# Tuning a nanobody against a UpxY antiterminator

An arginine projects from a loop of the target, a positive charge at a site otherwise rich in aliphatic and acidic side chains. The target is a UpxY family transcription antiterminator from Butyricimonas, and the binder is a 118-residue nanobody.

Target sequence: MEQTNWYAIYTAFRAEKRVKERLDQAGIMNYIPLRVVKQVLGGREKQVEVPLFSGCIFVRVTRSEFIRVLSLVGILSFLREGETPITYSDQQMESLRLLNAQANEIEIIEDYIPEYSPVRVVHGELSGLEGELMDDQEICRILVRVPRVGNVIAAVSKDSVVSL

Starting nanobody: EVQLVESGGGLVQPGGSLRLSCAASGFLFKFFAMSWVRQAPGKGLEWIGRISFDGSTDYNPSLQSLVTISRDNSKNTLYLQMNSLRAEDTATYYCARGFGSGLDLIYWGQGTTVTVSS

This is the structural model for those sequences.
């Protein structure tokens, strides 16, 4: 019996949206977190839409469907740890959707971040989210890790979190 | 909110040196790669170089011998050291940061102007 899981795929440079269209047309469940960010240069403002994770799309498939996914134009590979494709739970993907939809400010750090104290958000739009509290002197943020893809950092109030 | 503020620009004689600073706030500076870019009057943007979170650097080959990028994570400050300045180095100098690992520079400072003139 084969189980569906979430996996990450890498796309060709700046091909994320076109690959999403091909996945949709093939009936393959997928998710690409996108945000609009403000760019200010020379006093001029511009809105720029960026993927949270450059070149990365999540797909929900079985292992037997990998060949069909890889047959689509613009898909380079599945993200793996060694020979093993990395899996993500439905809960991990719903947490990412919540962060992307509801967090006021979001940052992505793809490099290693050391462990911080585990917390749960108990107030506000991110209530129920679990992560780690990065409590710098000026900045308080919740860290939610997406293994081998990146780390999602969102602003939180200290009053909205409790230790786990 | 990401804020980048350049300083240290001014008038300098040919052959001189200048050190520019970029004060960063509103993000965890130590985890992000930072870039310097310049724009000469009437010209397009010219990338100078980048410094990664671990201090490793990558430079525009045409400028590599003239510039050094460094960072002080304890002060949230990015630096650009420029040596042997020429009139063609007259420009507005910007510090900038991308979004995540994306190659496009998204967050920019207001710039600081360097004028190299005898």
């Amino acid at each position: 019996m084969e189980q569906t899981n979430w996996y990450a795929i890498y796309t060709a440079f700046r091909a994320e949206k076109r690959v999403k269209e091909r996945l949709d047309q093939a009936g393959i469940m997928n998710y690409i977190p996108l945000r609009v960010v403000k760019q200010v240069l020379g006093g001029r403002e511009k809105q720029v839409e960026v993927p949270l994770f450059s070149g990365c799309i999540f797909v929900r498939v079985t292992r037997s469907e990998f060949i069909r996914v890889l047959s689509l134009v613009g898909i380079l590979s599945f993200l793996r740890e060694g020979e093993t494709p990395i899996t993500y739970s439905d809960q991990q993907m719903e947490s990412l959707r919540l962060l992307n939809a509801q967090a006021n400010e979001i940052e992505i750090i793809e490099d290693y971040i050391p462990e911080y104290s585990p917390v749960r958000v108990v107030h506000g739009e991110l209530s129920g989210l679990e992560g780690e509290l990065m409590d710098d002197q000026e900045i308080c943020r919740i860290l939610v890790r997406v293994p081998r893809v990146g780390n999602v950092i969102a602003a939180v109030s200290k009053d909205s979190v409790v230790s786990l | 909110e990401v804020q980048l503020v350049e300083s240290g620009g001014g008038l300098v004689q040919p052959g001189g040196s200048l050190r520019l600073s970029c004060a960063a706030s509103g993000f965890l500076f130590k985890f992000f790669a930072m870039s310097w870019v310049r724009q000469a009057p009437g010209k397009g943007l010219e990338w100078i170089g980048r410094i990664s979170f671990d201090g490793s650097t990558d430079y525009n080959p045409s400028l590599q011998s003239l510039v050094t990028i460094s960072r002080d994570n304890s002060k949230n400050t990015l630096y650009l050291q420029m040596n042997s300045l020429r009139a063609e180095d007259t420009a507005t100098y910007y510090c900038a940061r991308g979004f995540g690992s994306g190659l496009d520079l998204i967050y920019w400072g207001q710039g600081t102007t360097v004028t190299v003139s005898s």

All structures and outcomes here are computed predictions, untested by experiment. Each mutant is built on the current lead, the best design so far, and compared with it. Edits are always in the binder, and numbering is sequential along each chain rather than by an antibody scheme.

## 1. G102Q

Gly102, in CDR3, only grazes the target's Ser54. The G102Q variant, set against the starting design, is predicted to be an equivalent binder.

The glutamine finds no lasting partner, which probably explains why the added side chain changes so little. The starting design remains the current lead.

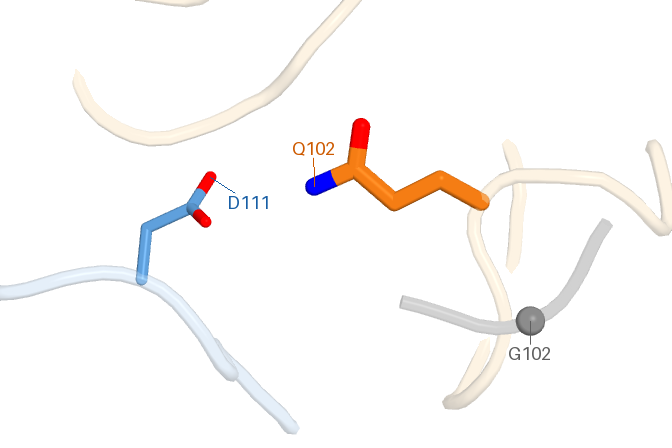
G102Q near target Asp111, with the old binder laid onto the new pose, the old side chain in gray, the new one in orange and target residues in blue. Only one of the repeated predictions is pictured each time, with dashes for its possible hydrogen bonds; the text follows the consensus of the predictions, so the two can differ.

## 2. F31Y and F53K

Phe31 in CDR1 rests on the target's Ile109, and Phe53 in CDR2 lies against its Asp111. Following F31Y and F53K, the nanobody is predicted to bind more strongly.

Tyr31 keeps Ile109 and also reaches target Ile113, while Lys53 stays against Asp111 and forms a salt bridge with it. The binder's Leu28 now meets Ile109 too. Lysine is a more natural partner for a carboxylate than a phenyl ring is, but neither edit can be credited alone. Both are carried forward.

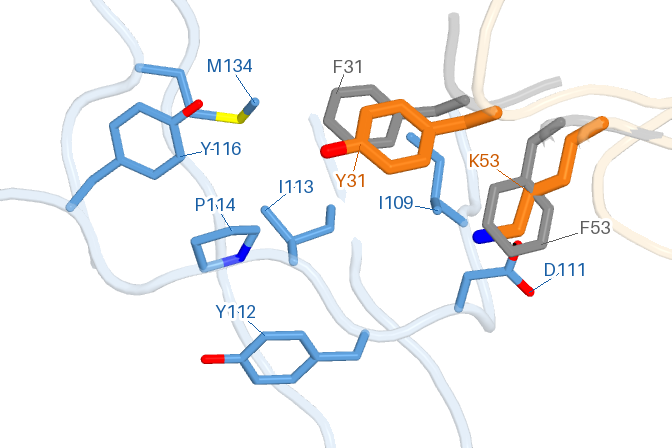
F31Y and F53K, with target residues including Ile109, Asp111 and Ile113.

## 3. Y31L and G100I

Tyr31 lies across the target's Ile109 and Ile113, while Gly100 in CDR3 brushes its Ile108. With Y31L and G100I included, the binder is expected to fall far short of the current lead.

No reliable bound structure emerges. Leucine may cover less surface than the ring, or isoleucine may crowd a spot suited to glycine. Neither edit is kept.

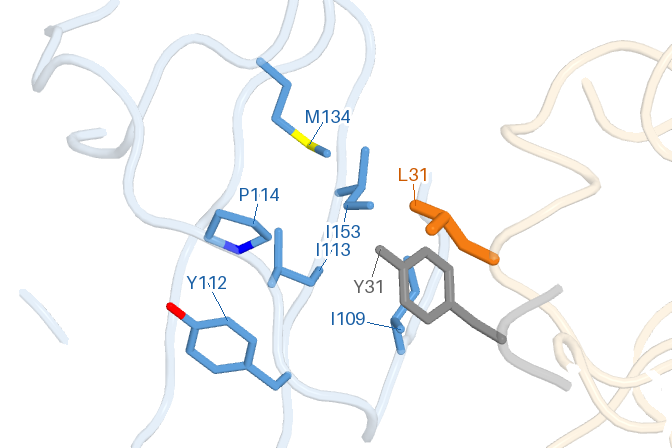
Y31L beside target Ile109, Tyr112 and Ile113.

## 4. G102Q

G102Q is now made alongside Tyr31 and Lys53, in a lead whose Gly102 has no stable target contact. The predicted consequence is strengthened binding.

Gln102 hydrogen-bonds to the backbone of target Pro51 and leans on Ser54. These gains apparently outweigh the packing lost between binder Ser101 and target Glu110, and between binder Leu103 and target Phe13. The contacts do not reveal why glutamine engages only now, but the comparison with mutant 1 suggests that an edit's value can depend on its background. This mutant becomes the current lead.

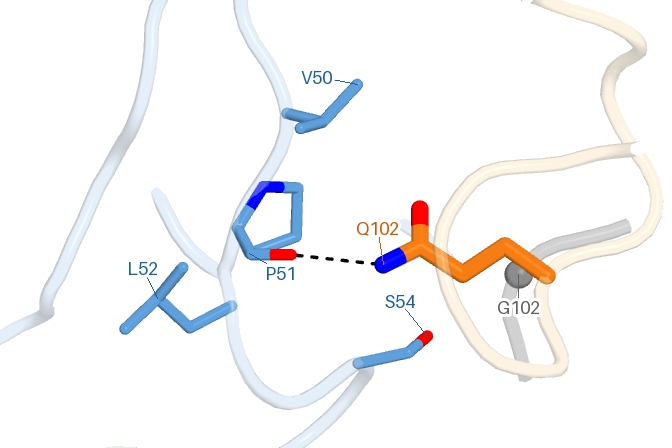
G102Q with target Val50, Pro51, Leu52 and Ser54.

## 5. D104R

Asp104 in CDR3 forms a salt bridge with the target's loop arginine, Arg14. Set against the current lead, the D104R variant is modelled as a far weaker binder.

The complex cannot be placed with confidence. Reversing the charge presumably turns an attraction into a repulsion, so Asp104 stays.

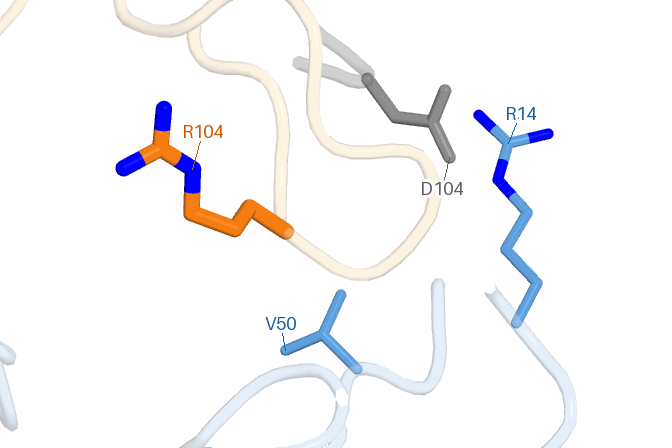
D104R overlaid on the earlier design's pose, near target Arg14 and Val50.

## 6. S101K

Ser101 in CDR3 hydrogen-bonds to the target's Glu110. Following S101K, computed binding is much weaker.

No dependable pose is found. Lysine beside glutamate looks attractive on paper, but its long chain may not fit where a short hydroxyl makes the bond. Serine is retained.

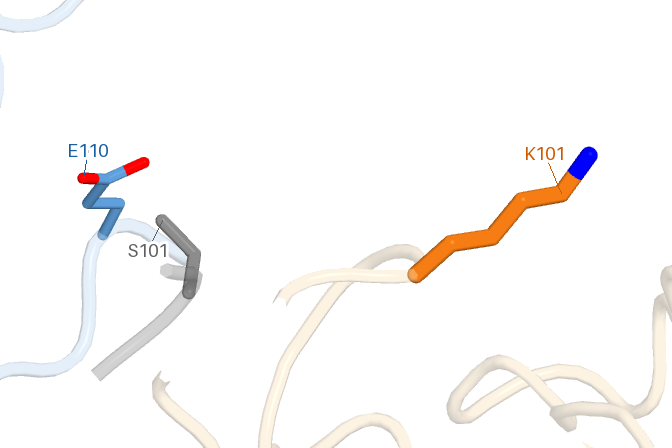
S101K overlaid on the earlier design's pose, beside target Glu110.

## 7. Y31R

In the current lead, Tyr31 sits against the target's Ile109 and Asp111. As long as Y31R is included, the binder is predicted to underperform that lead by a wide margin.

Its bound arrangement is uncertain. Arginine could in principle pair with Asp111, but it is probably a poor substitute for an aromatic ring over Ile109. The edit is dropped.

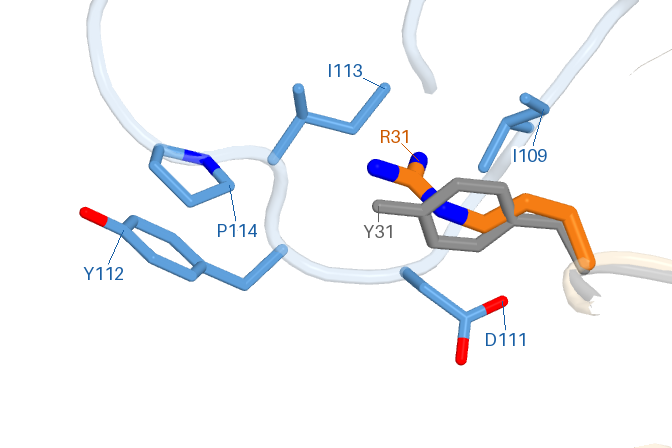
Y31R overlaid on the earlier design's pose, with target Ile109, Asp111 and Ile113.

## 8. I106L

The binder's Ile106, in CDR3, nestles among the target's strand residues Val37, Val48 and Val50. The modelled consequence of I106L is greatly weakened binding.

There is no trustworthy pose to inspect. Leucine matches isoleucine in size and is similarly hydrophobic, so the valine patch may be sensitive to where the side chain branches. Isoleucine stays.

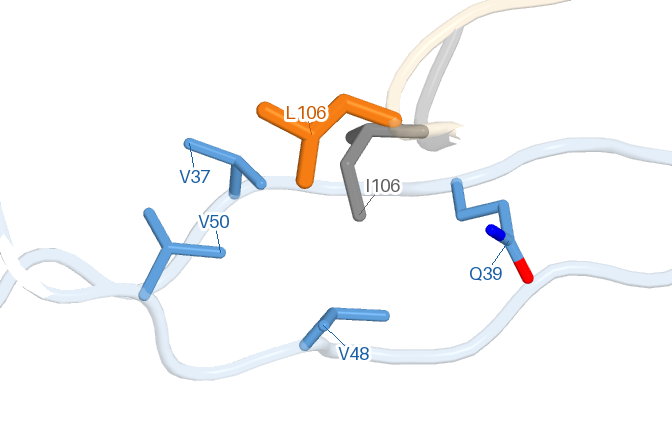
I106L overlaid on the earlier design's pose, among target Val37, Gln39, Val48 and Val50.

## 9. F32G and S101Y

Phe32 in CDR1 covers the target's Glu107 and Ile109, and Ser101 bonds to its Glu110. The variant with F32G and S101Y, set against the current lead, is a far weaker binder in the prediction.

Its contacts cannot be read reliably. One edit removes a packing ring and the other puts a bulky ring in place of a small residue, so either could be responsible. Both are discarded.

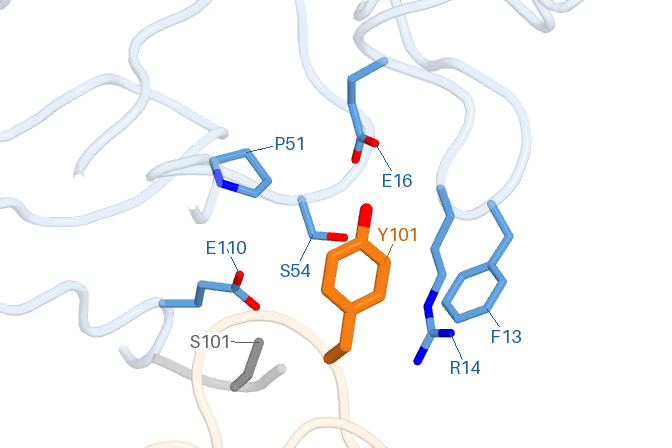
S101Y overlaid on the earlier design's pose, with target residues including Phe13, Arg14 and Glu110.

## 10. Y31F and D104E

Tyr31 touches the target's Ile109 and Asp111, while Asp104 pairs with its Arg14. Following Y31F and D104E, the nanobody is expected to bind more weakly.

Phe31 keeps Ile109 but loses Asp111. Glu104 gives up the salt bridge and only skims target Val48, suggesting that an extra methylene misplaces the charge. Either loss could matter, and the current lead is unchanged.

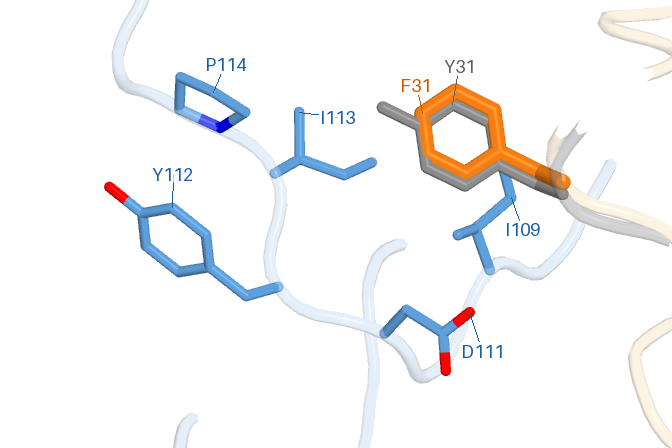
Y31F with target Ile109, Asp111, Tyr112, Ile113 and Pro114.

## 11. G26W and Q102A

Gly26 in CDR1 lies at the fringe of the target's Ile139 and Arg141, and Gln102 engages its Pro51 backbone and Ser54. With G26W and Q102A included, the binder is predicted to trail far behind the current lead.

Trp26 settles against Ile139 and Tyr31 regains target Ile113, but Ala102 holds no steady contact. The new packing may fail to repay the lost glutamine contacts, or tryptophan may itself strain CDR1. Neither edit is carried forward.

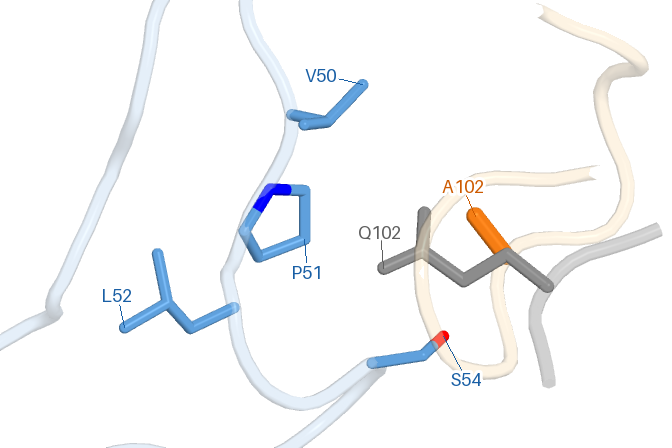
Q102A beside target Val50, Pro51, Leu52 and Ser54.

## 12. Q102F

Q102F alone replaces the glutamine that bonds to the target's Pro51 backbone and rests on Ser54. The computed consequence is sharply weakened binding.

No convincing complex results. Phenylalanine offers bulk but cannot make the hydrogen bond, just as glycine and alanine cannot, so the amide is probably what counts. Gln102 remains.

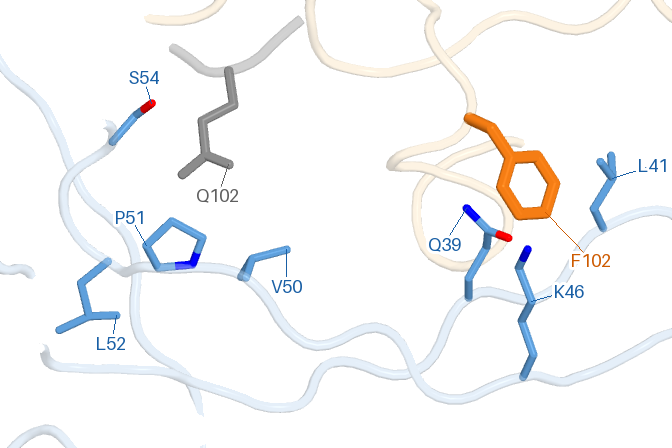
Q102F overlaid on the earlier design's pose, with target residues including Pro51, Leu52 and Ser54.

## 13. R97H

Arg97, at the base of CDR3, makes a salt bridge with the target's Glu107. Compared with the current lead, the R97H variant is predicted to be a much weaker binder.

Its placement is unresolved. Histidine is shorter and mostly uncharged at neutral pH, so it likely cannot sustain the pairing. Arginine is kept.

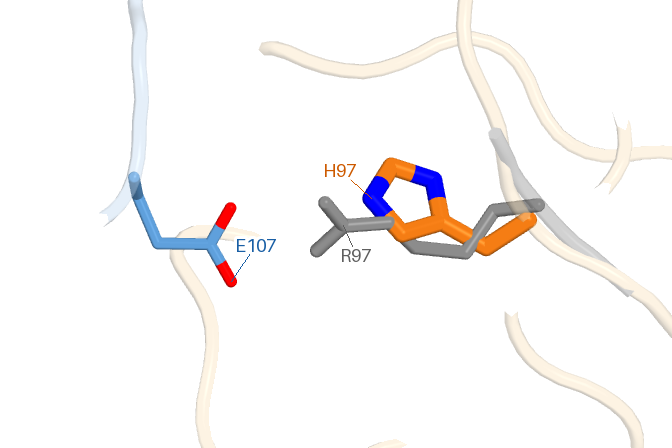
R97H overlaid on the earlier design's pose, next to target Glu107.

## 14. I106D

The binder's Ile106 contacts the target's Val37, Val48 and Val50. Following I106D, the nanobody is modelled to bind far more weakly.

No pose is reliable. Burying a carboxylate among valines would strip away its water without supplying a polar partner, a plausible reason for the drop. The edit is set aside.

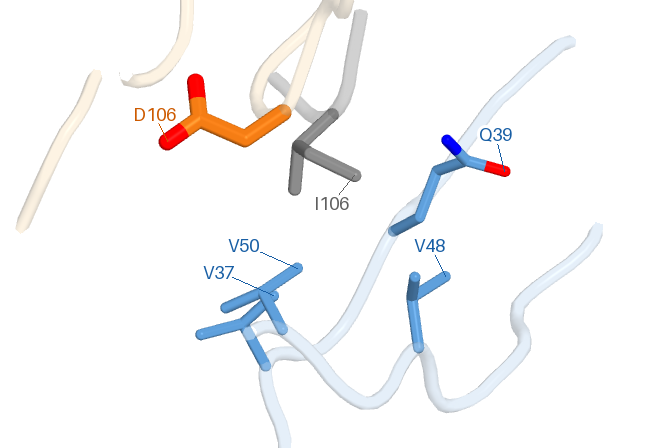
I106D overlaid on the earlier design's pose, among target Val37, Gln39, Val48 and Val50.

## 15. S101N and I106Q

Ser101 bonds to target Glu110, and the binder's Ile106 occupies the valine patch. As long as S101N and I106Q are present, the binder is expected to underperform the current lead severely.

The bound geometry is again unclear. Asparagine may disturb the serine's hydrogen bond, and glutamine brings a polar group to a nonpolar surface, but their effects cannot be separated. Neither is kept.

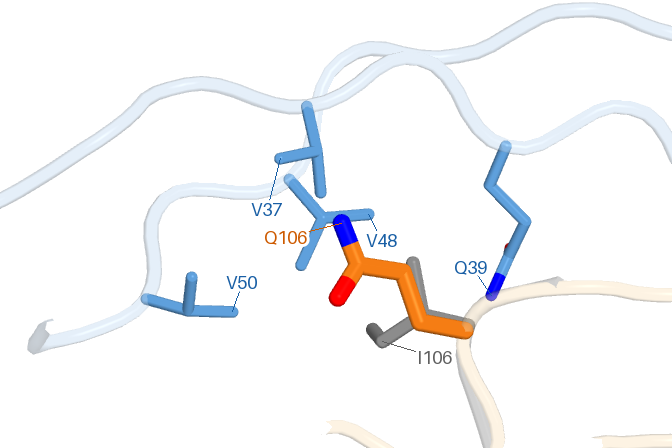
I106Q overlaid on the earlier design's pose, with target Val37, Gln39, Val48 and Val50.

## 16. F32V

Phe32 spans Glu107 and Ile109 on a target strand. The predicted consequence of F32V is much weaker binding.

New contacts cannot be assigned with confidence. Valine is hydrophobic but probably too short to cover the same surface, so phenylalanine stays.

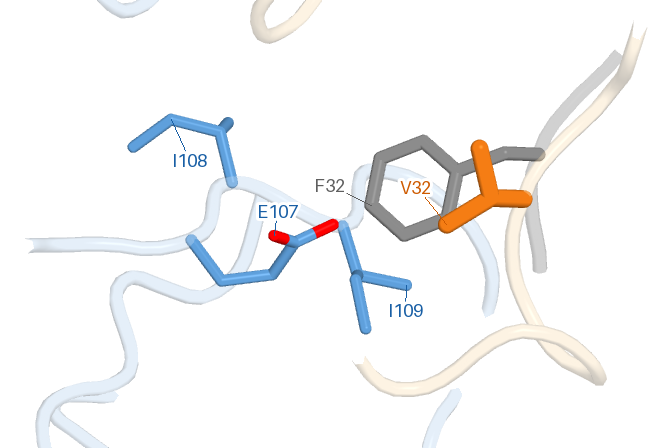
F32V beside target Glu107, Ile108 and Ile109.

## The resulting design

The best design overall is mutant 4, carrying F31Y, F53K and G102Q. It is predicted to bind far better than the starting nanobody, and its interface is modelled with moderate confidence.

Final sequence: EVQLVESGGGLVQPGGSLRLSCAASGFLFKYFAMSWVRQAPGKGLEWIGRISKDGSTDYNPSLQSLVTISRDNSKNTLYLQMNSLRAEDTATYYCARGFGSQLDLIYWGQGTTVTVSS

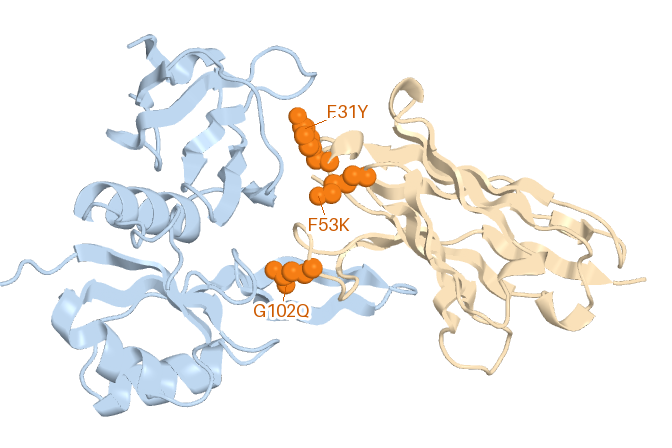
The whole final complex, with the target in pale blue, the binder in pale orange and the side chains that differ from the start as orange spheres.

## What this target wants from a binder

The predictions favor a closely fitted hydrophobic center, with isoleucine at binder position 106 against target Val37, Val48 and Val50. The binder's Phe99 shares that patch, and its framework residues Leu45, Tyr94 and Trp108 meet target Leu41, although no mutant probes these four. In CDR1, aromatic rings at 31 and 32 are favored over target Ile109, with Tyr31 and CDR2's Lys53, the partner of target Asp111, supported as a pair.

Around the center, the predictions favor polar side chains of matching length and charge: Arg97 for target Glu107, Asp104 for target Arg14, Ser101 for target Glu110 and Gln102 for the backbone of target Pro51. They argue against losing the CDR1 rings, enlarging residue 101, removing the amide at 102, disrupting the salt bridges at 97 and 104, or replacing the binder's Ile106 with a polar residue or even leucine.